Interviewer: What is the target here, and where does the binder sit? The target's sequence is: MDKLTFIKHVMEHANIQDQQAAERGVQIVFSLLSYRLTEEEQSDVAAQLSPDLKRMWNNRVWAANFYRLSGRRLKYRHLIELMSLVDNEIKREGLPINAEAITKAVFHVLKEHISQGESNDIALMLPGEIRDFYKAA
The 93-residue minibinder starts as: QDDDDDVDALIAEFEALFAILEALDDIFDKEYEKFKDDPSEEHYEFLKQLFQQMIFIEEIMFDIFQEMRRENGDDDDDFDFFDFFERFFRRRR

Folding the sequences together gives this model.
Amino acid sequence: MDKLTFIKHVMEHANIQDQQAAERGVQIVFSLLSYRLTEEEQSDVAAQLSPDLKRMWNNRVWAANFYRLSGRRLKYRHLIELMSLVDNEIKREGLPINAEAITKAVFHVLKEHISQGESNDIALMLPGEIRDFYKAA
Amino acid sequence: QDDDDDVDALIAEFEALFAILEALDDIFDKEYEKFKDDPSEEHYEFLKQLFQQMIFIEEIMFDIFQEMRRENGDDDDDFDFFDFFERFFRRRR
Repeated sequence: MDKLTFIKHVMEHANIQDQQAAERGVQIVFSLLSYRLTEEEQSDVAAQLSPDLKRMWNNRVWAANFYRLSGRRLKYRHLIELMSLVDNEIKREGLPINAEAITKAVFHVLKEHISQGESNDIALMLPGEIRDFYKAA
Repeated sequence: QDDDDDVDALIAEFEALFAILEALDDIFDKEYEKFKDDPSEEHYEFLKQLFQQMIFIEEIMFDIFQEMRRENGDDDDDFDFFDFFERFFRRRR
């Protein structure tokens, strides 16, 4: 699945009309999701993505870069924390999108794009509340 | 000297904010446990706002960290600041 198709599927599931906003929303969710994964799992997911999506997967939002540089891992454990981080980045960029909607849509479309085995590996890396949200997406 | 005093002031500000962040994290954990037992939209919004304040404090701490790097003339973020941050940003469980 190429980047444009991925973005359009996300737009459909999240009811987003602005393609640039959806692309930024995908970037935000990718960055926060990948931060919870080991480097091995990050590489395994990246290997299943088209070149354009791989670039988005490997880019980081400001918050994730800060925590990586400071040695402090991003410490979201609960769904409300993940939603607050997504919402904060959305507000930082002034995007007209809903944090829960974009997160759910990105998880859904990503699971359609990657193998079931890789999707299961991602789920195992997520804390219980977020794992449940990811599986139900 | 003057440069050392400036860096010491930045370290003091960073440490003060870290203590506040730790206190907010403790409050968040306690309030989250209450929310699990008695959820409401008002309690949810309180937790969300509290966590957003924690994010804001972390952003200020990062700005201070970058200022400390500039004051030391360090364009390589090797041992001094990395070790400093690890003392205050070790994983919390």

Designer: The target is a bacterial protein containing a DUF2267 domain. The structures and binding effects we discuss are all computed predictions; none has been measured in a laboratory. The modelled site spans several helices and the loops between them. One part offers aromatic and greasy residues, W62, F66, Y67 and L69. Next to it are the positive R73 and R77, with H78 close by. Further along come I80, E81, S84, L85, N88 and R92, and E129 lies at the edge. The binder is a bundle of three helices.

Interviewer: The first candidate carries D3N/D29E. What happens?

Designer: The pair is predicted to boost binding, so both mutations are carried forward. Both positions are in helix 1. Residue 3 has no steady target contact before or after. D29 forms a salt bridge with the target's R77; E29 keeps it, packs against R77 and adds a hydrogen bond to H78, despite sitting near the like-charged E81. The longer acid may simply reach this positive patch better, but the pose also shifts, and the two mutations aren't separated.

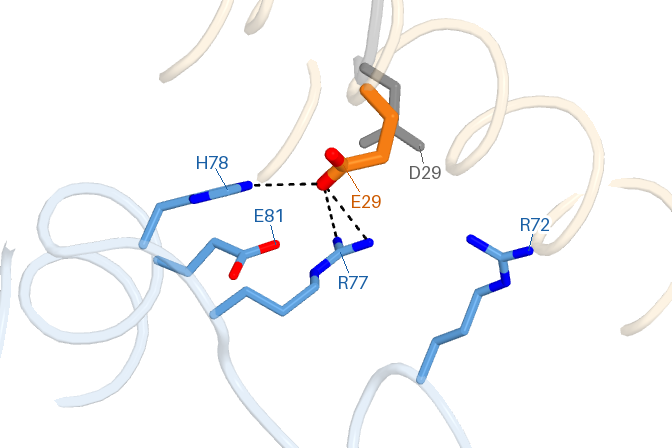
Close-up of D29E, with the old side chain in gray, the new one in orange and the target's R72, R77, H78 and E81 in blue. Each close-up shows one of several predicted models, with close polar atoms joined by dashes; some don't hold up in repeat predictions, and the text doesn't count them.

Interviewer: Next, F62Y on its own?

Designer: A predicted gain, and Y62 joins the best design so far. This helix 2 residue starts out against the target's W62 and F66. As tyrosine it still touches both and also reaches N65 and L69. A likely reason is that tyrosine keeps the aromatic ring while adding a polar group, which suits a surface that mixes rings with an asparagine.

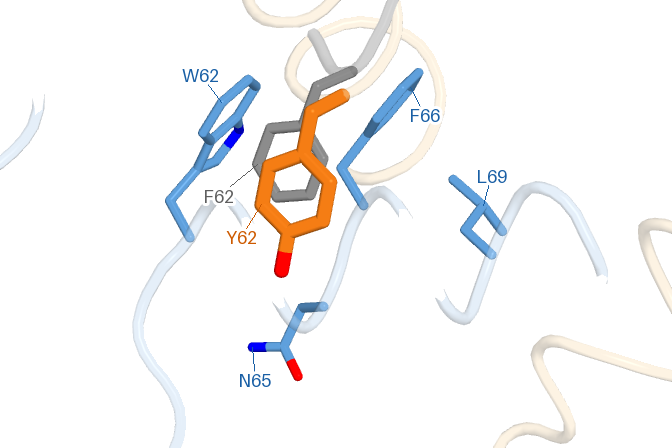
Close-up of F62Y with the target's W62, N65, F66 and L69.

Interviewer: Then L21A/Y62F?

Designer: This candidate is predicted to diminish binding severely, so neither mutation is kept. In helix 1, L21 packs on the target's L74, while A21 only brushes R72. In helix 2, F62 loses the contacts with N65 and L69 that Y62 had. Alanine probably offers too little greasy surface for L74, but the pose moves too, and the shares of the two mutations can't be told apart.

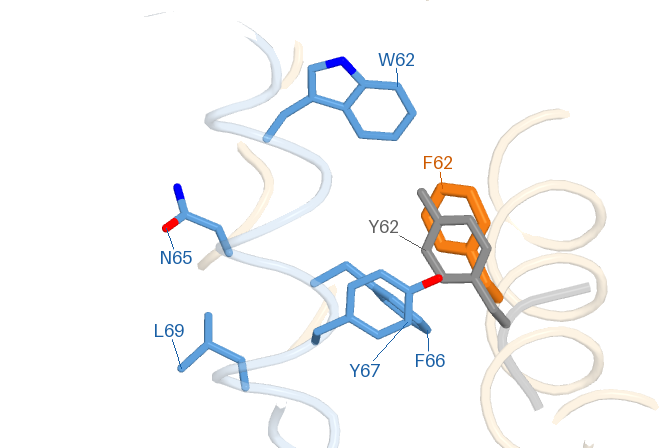
Close-up of Y62F with the target's W62, N65, F66, Y67 and L69.

Interviewer: What about D25L/F82W?

Designer: A large predicted loss; the best design so far stands. D25, in helix 1, pairs with the target's R77, though it also sits near the like-charged E81. F82, in helix 3, rests on R68 and G71. The model finds no placement it trusts for this candidate, so new contacts can't be read. Leucine certainly can't form the salt bridge with R77, which may be part of the story.

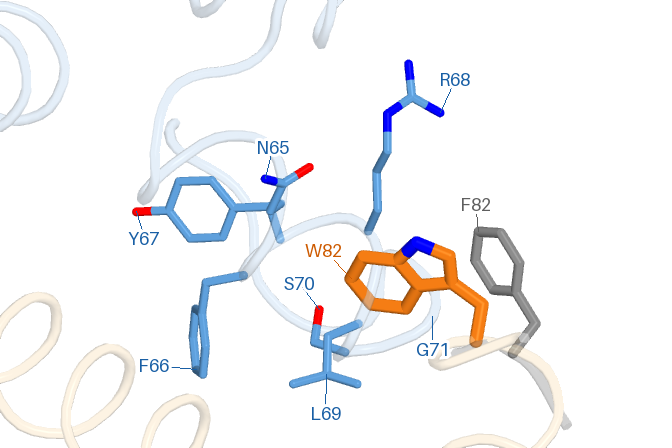
Close-up of F82W, laid onto the earlier design's pose, with the target's N65, F66, Y67, R68, L69, S70 and G71.

Interviewer: And M61A/F88M?

Designer: Binding is predicted to improve, and both mutations are carried forward. M61, in helix 2, lies against the target's F66, and the smaller A61 still does. Residue 88, in helix 3, has no steady contact either way. Elsewhere, F18 now packs on S70. These contacts don't really explain the gain.

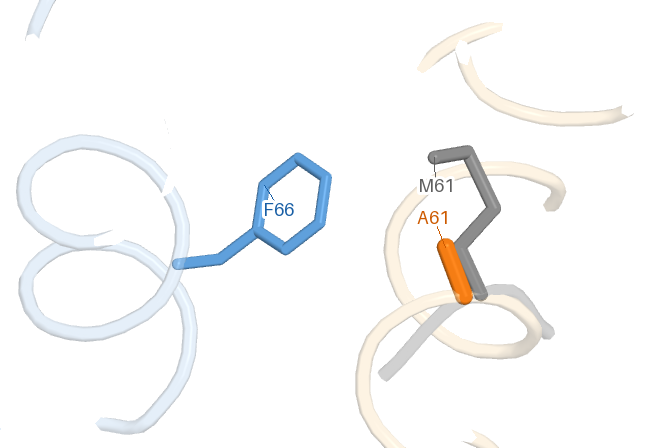
Close-up of M61A with the target's F66.

Interviewer: The next candidate has E22F/F65L.

Designer: Essentially no predicted change, so the best design so far is kept as it is. In helix 1, E22 only grazes the target's R73 and L74, whereas F22 packs firmly on L74. In helix 2, residue 65 swaps its contact with L69 for one with F66. Meanwhile F18 lets go of R73, L21 of F66 and I55 of W62. The new greasy contact may be offset by those losses.

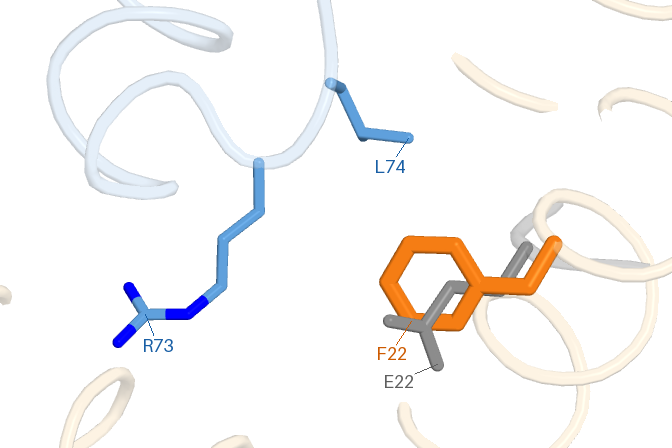
Close-up of E22F with the target's R73 and L74.

Interviewer: How does Y32K/F65V do?

Designer: It is predicted to diminish binding by a wide margin, and it is dropped. Y32, in helix 1, packs on the target's H78 and hydrogen-bonds to E129; F65, in helix 2, packs on L69. The model gives no dependable pose for the candidate, so the replacements' contacts are unknown. Lysine does lack the aromatic ring that meets H78, but the loss can't be pinned on either mutation.

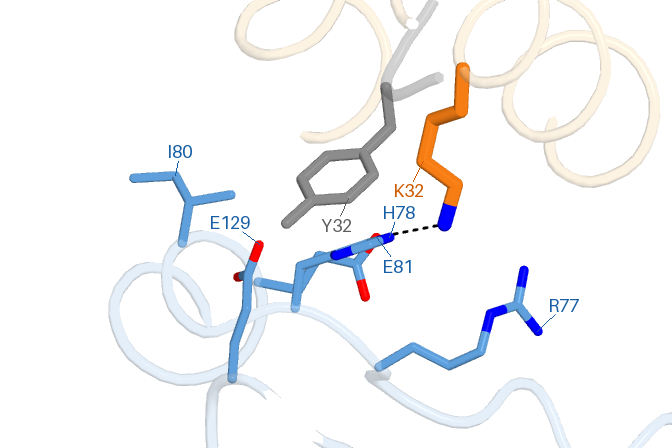
Close-up of Y32K with the target's R77, H78, I80, E81 and E129.

Interviewer: F82Y/R93K?

Designer: A large predicted loss, so neither mutation stays. At position 82 in helix 3, both side chains make only light contact with the target's R68 and L69. R93, in a loop, sits near the like-charged R73, and K93 has no steady contact. The visible damage is in helix 1, where F18 loses L74 and L21 loses both F66 and L74. Why these mutations would cause that isn't clear from the contacts.

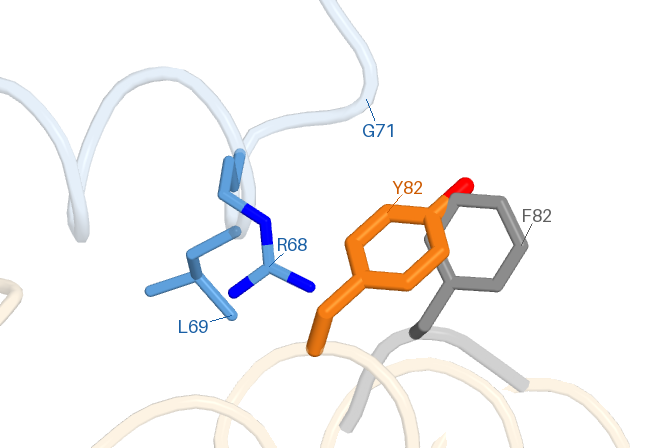
Close-up of F82Y with the target's R68, L69 and G71.

Interviewer: Now K48E/E59I, both in helix 2.

Designer: Binding is predicted to fall sharply, and the best design so far is unchanged. Residue 48 lightly touches the target's I80 and S84 with either side chain. E59 packs on W62, hydrogen-bonds to N88 and pairs with R92; I59 keeps only W62. An uncharged isoleucine can't answer R92, which probably hurts, though I55 also loses contacts and K48E is present too.

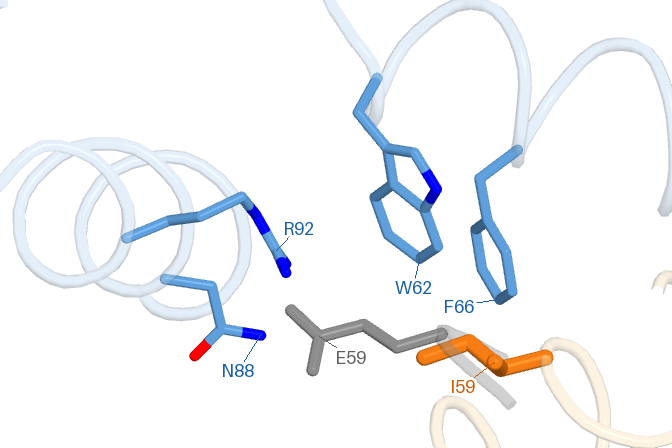
Close-up of E59I with the target's W62, F66, N88 and R92.

Interviewer: What does E22Q/D75E do?

Designer: It is predicted to boost binding, and both mutations are carried forward. Q22, in helix 1, brushes the target's R73 and L74 just as E22 did, and residue 75, in a loop, has no steady contact in either form. The differences lie elsewhere: D80 now packs on L69 and forms a salt bridge with R73, and F81 packs on F66. How the mutations bring that about, the contacts don't say.

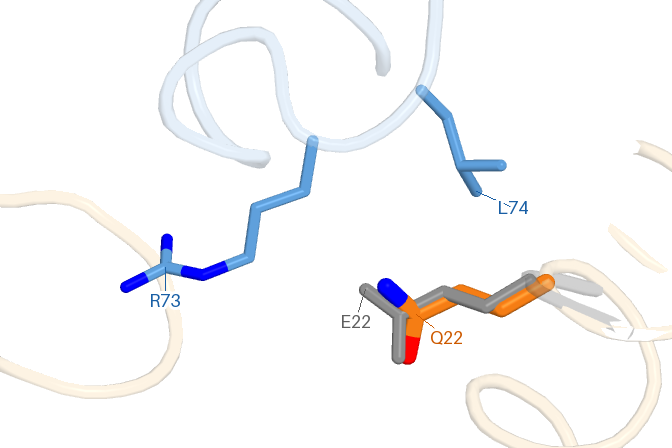
Close-up of E22Q with the target's R73 and L74.

Interviewer: F18E/Y44H?

Designer: A severe predicted loss; neither is kept. F18, in helix 1, packs on the target's F66, S70, R73 and L74, and E18 has no steady contact at all. In helix 2, H44 still packs on I80 as Y44 did. The pose shifts, and E58 picks up a salt bridge with R73, but L21 and D25 lose contacts. A charged side chain is likely a poor stand-in for phenylalanine beside F66 and L74.

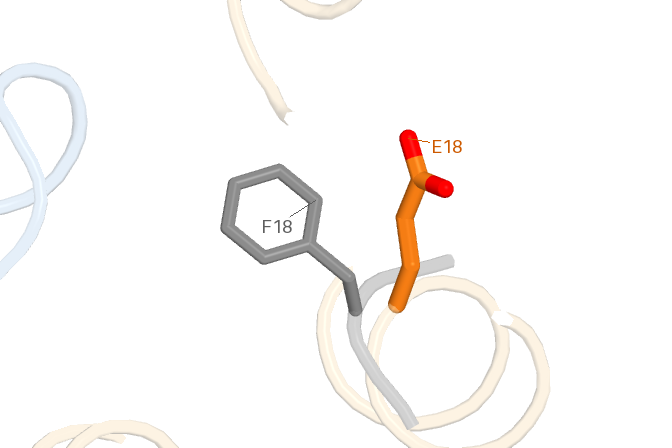
Close-up of F18E, with the old binder laid onto the new pose.

Interviewer: And E58L/R93Q?

Designer: Predicted binding gets worse, so the best design so far remains. E58, in helix 2, packs on the target's W62, F66 and Y67 and hydrogen-bonds to Y67. L58 keeps the first two and loses Y67 entirely. Residue 93 has no steady contact either way. Leucine's side chain can't hydrogen-bond, which may explain part of the drop; Y62 and D80 also lose contacts.

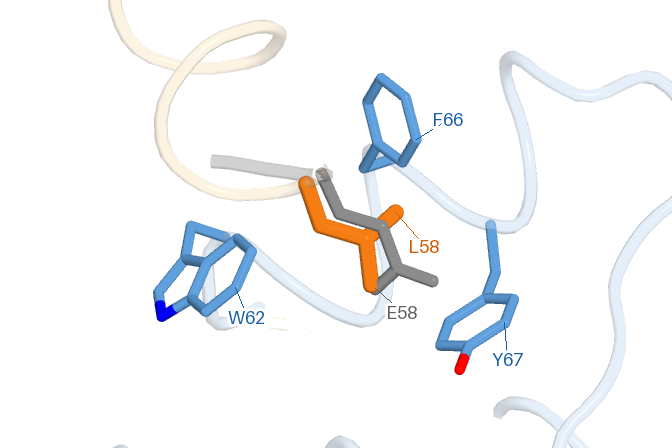
Close-up of E58L with the target's W62, F66 and Y67.

Interviewer: Y62S, by itself?

Designer: A large predicted loss, and here a single mutation accounts for it. Y62 stays in the best design so far, touching the target's W62, N65 and F66; S62 holds on to W62 alone. D80 also loses its salt bridge with R73. Serine is small and has no ring, so it probably leaves this aromatic surface poorly covered.

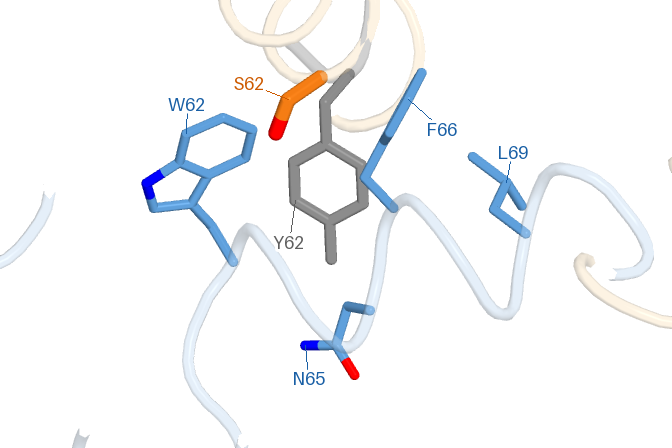
Close-up of Y62S with the target's W62, N65, F66 and L69.

Interviewer: What about E58L/R92H?

Designer: Much weaker binding is predicted, and neither mutation is adopted. L58 again keeps the target's W62 and F66 but gives up Y67 and its hydrogen bond. Residue 92, in helix 3, has no steady contact as arginine or histidine. The missing hydrogen bond is again a plausible factor, though R92H could contribute indirectly.

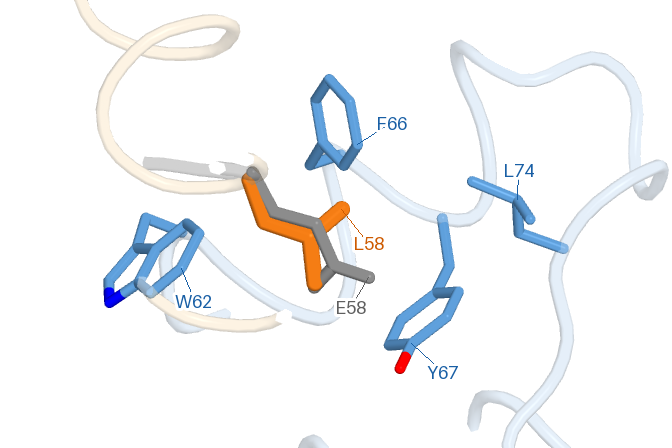
Close-up of E58L with the target's W62, F66, Y67 and L74.

Interviewer: Y62L/Q66T?

Designer: This is predicted to diminish binding strongly, so both are left out. L62 touches only the target's F66, losing W62 and N65. Residue 66, also in helix 2, has no steady contact before or after. Leucine is greasy but not aromatic, which may be why it covers these rings less well, although Q66T can't be ruled out as a contributor.

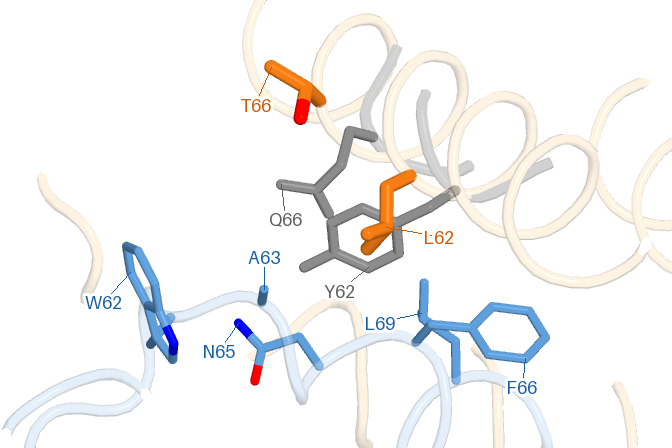
Close-up of Y62L and Q66T with the target's W62, A63, N65, F66 and L69.

Interviewer: F81W, alone?

Designer: A plain predicted loss, and F81 stays. It begins helix 3, packing on the target's F66, L69 and S70, with a backbone-to-backbone hydrogen bond to L69. W81 only grazes L69, and that hydrogen bond disappears. D80 loses its contacts with L69 and R73 as well. Tryptophan's extra bulk may not fit here.

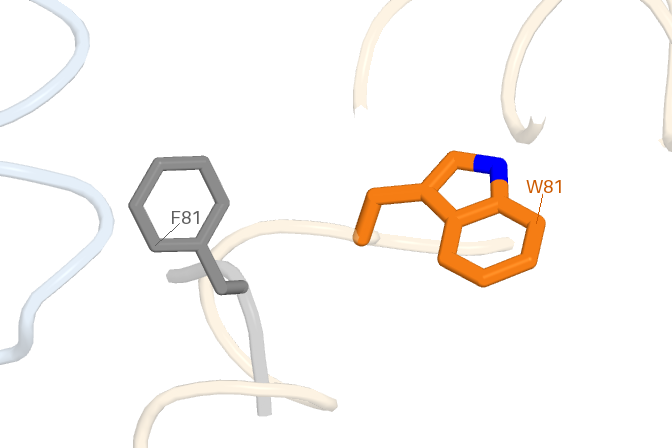
Close-up of F81W, with the old binder laid onto the new pose.

Interviewer: And K48Y/E58R?

Designer: Binding is predicted to suffer badly; the best design so far holds. Y48 gains hydrogen bonds to the target's D87 and K91. R58 keeps F66 and Y67 but loses W62 and the hydrogen bond to Y67. The pose shifts, and L21, I55 and Y62 each drop a contact. Losing E58's polar link to Y67 may matter more than what Y48 gains.

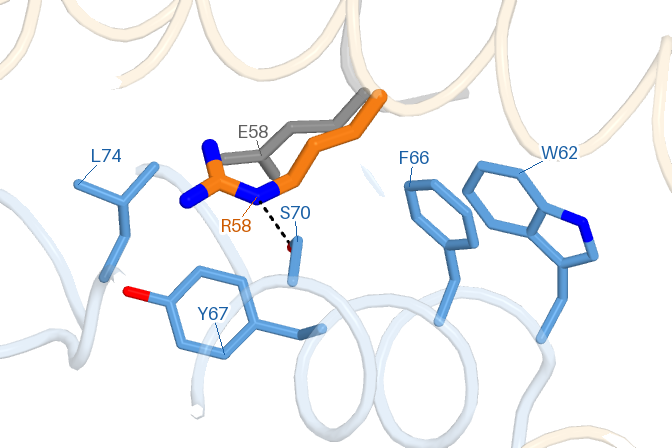
Close-up of E58R with the target's W62, F66, Y67, S70 and L74.

Interviewer: F79Q/F82W?

Designer: A large predicted loss, with neither mutation retained. F79, in a loop, lightly touches the target's L69, and Q79 doesn't. F82 packs on R73, while W82 moves onto R68 and L69. So tryptophan does find contacts, but the pose shifts and F18 lets go of R73 and L74, while L21 leaves F66. Those helix 1 losses may outweigh the new contacts.

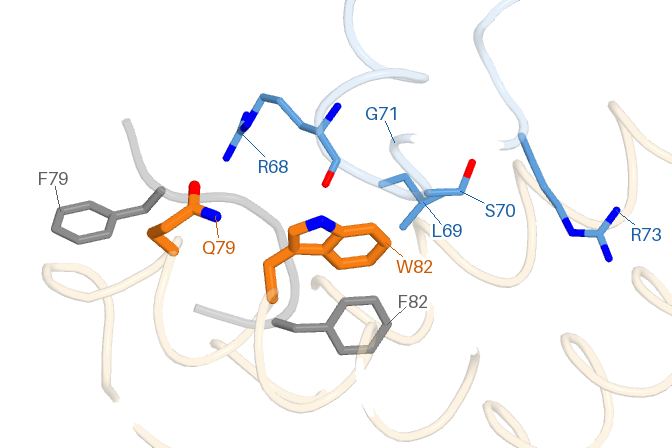
Close-up of F82W and F79Q with the target's R68, L69, S70, G71 and R73.

Interviewer: How about F18N/E59Q?

Designer: Predicted binding drops steeply, and the best design so far is unchanged. N18 hydrogen-bonds to the target's R73 and packs on it, but loses F66, S70 and L74. Q59 still packs on W62 without the salt bridge to R92. Asparagine is probably too polar for the greasy contacts, and neutral glutamine can't pair with R92's charge. The two effects aren't separated.

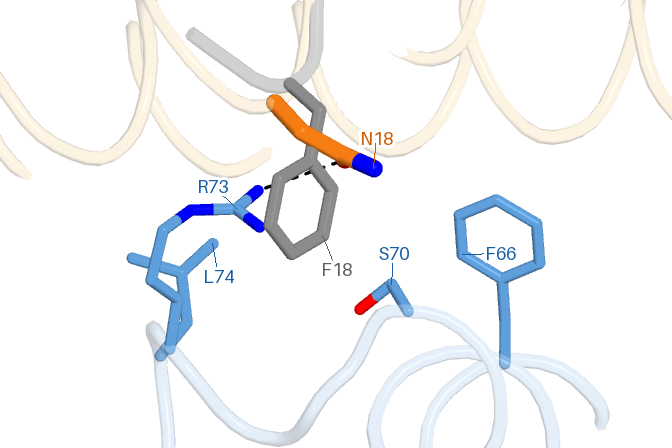
Close-up of F18N with the target's F66, S70, R73 and L74.

Interviewer: Which design comes out on top, then?

Designer: The E22Q/D75E candidate, which also carries D3N, D29E, M61A, F62Y and F88M. Its predicted binding is far better than the starting design's, and the model is confident in its interface. Its sequence is: QDNDDDVDALIAEFEALFAILQALDDIFEKEYEKFKDDPSEEHYEFLKQLFQQMIFIEEIAYDIFQEMRRENGDEDDDFDFFDFFERMFRRRR

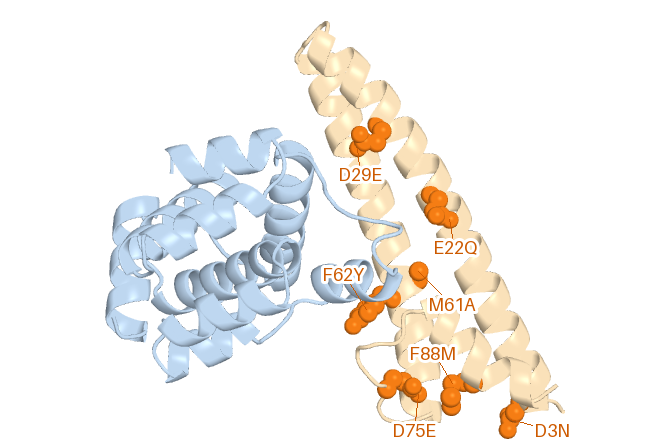
The whole final complex, with the target in pale blue, the binder in pale orange and the side chains that differ from the start as orange spheres.

Interviewer: What does this target want from a binder?

Designer: The predictions favor an aromatic side chain at position 62, best as tyrosine, against the target's W62, N65 and F66. Serine alone fails there, and leucine fares badly in company. Position 81 favors phenylalanine over tryptophan.

At position 18, keep a greasy aromatic for F66 and L74; both polar replacements lose, though each comes with a second mutation. L21 supports the same patch, and its swap to alanine is likewise untested alone. Phenylalanine is also the safer choice at 82, with the same doubt.

Acids suit the positive residues: D25 and E29 for R77, E59 for R92 and D80 for R73. E58 is favored for its hydrogen bond to Y67, since leucine and arginine both lose it, always alongside another mutation. Y32 makes useful-looking contacts with H78 and E129, but its one test is confounded.

Positions 22 and 61 look more tolerant. So avoid stripping rings from the aromatic patch or charges from the salt bridges, and don't assume a bigter ring or one new hydrogen bond will make up for lost contacts.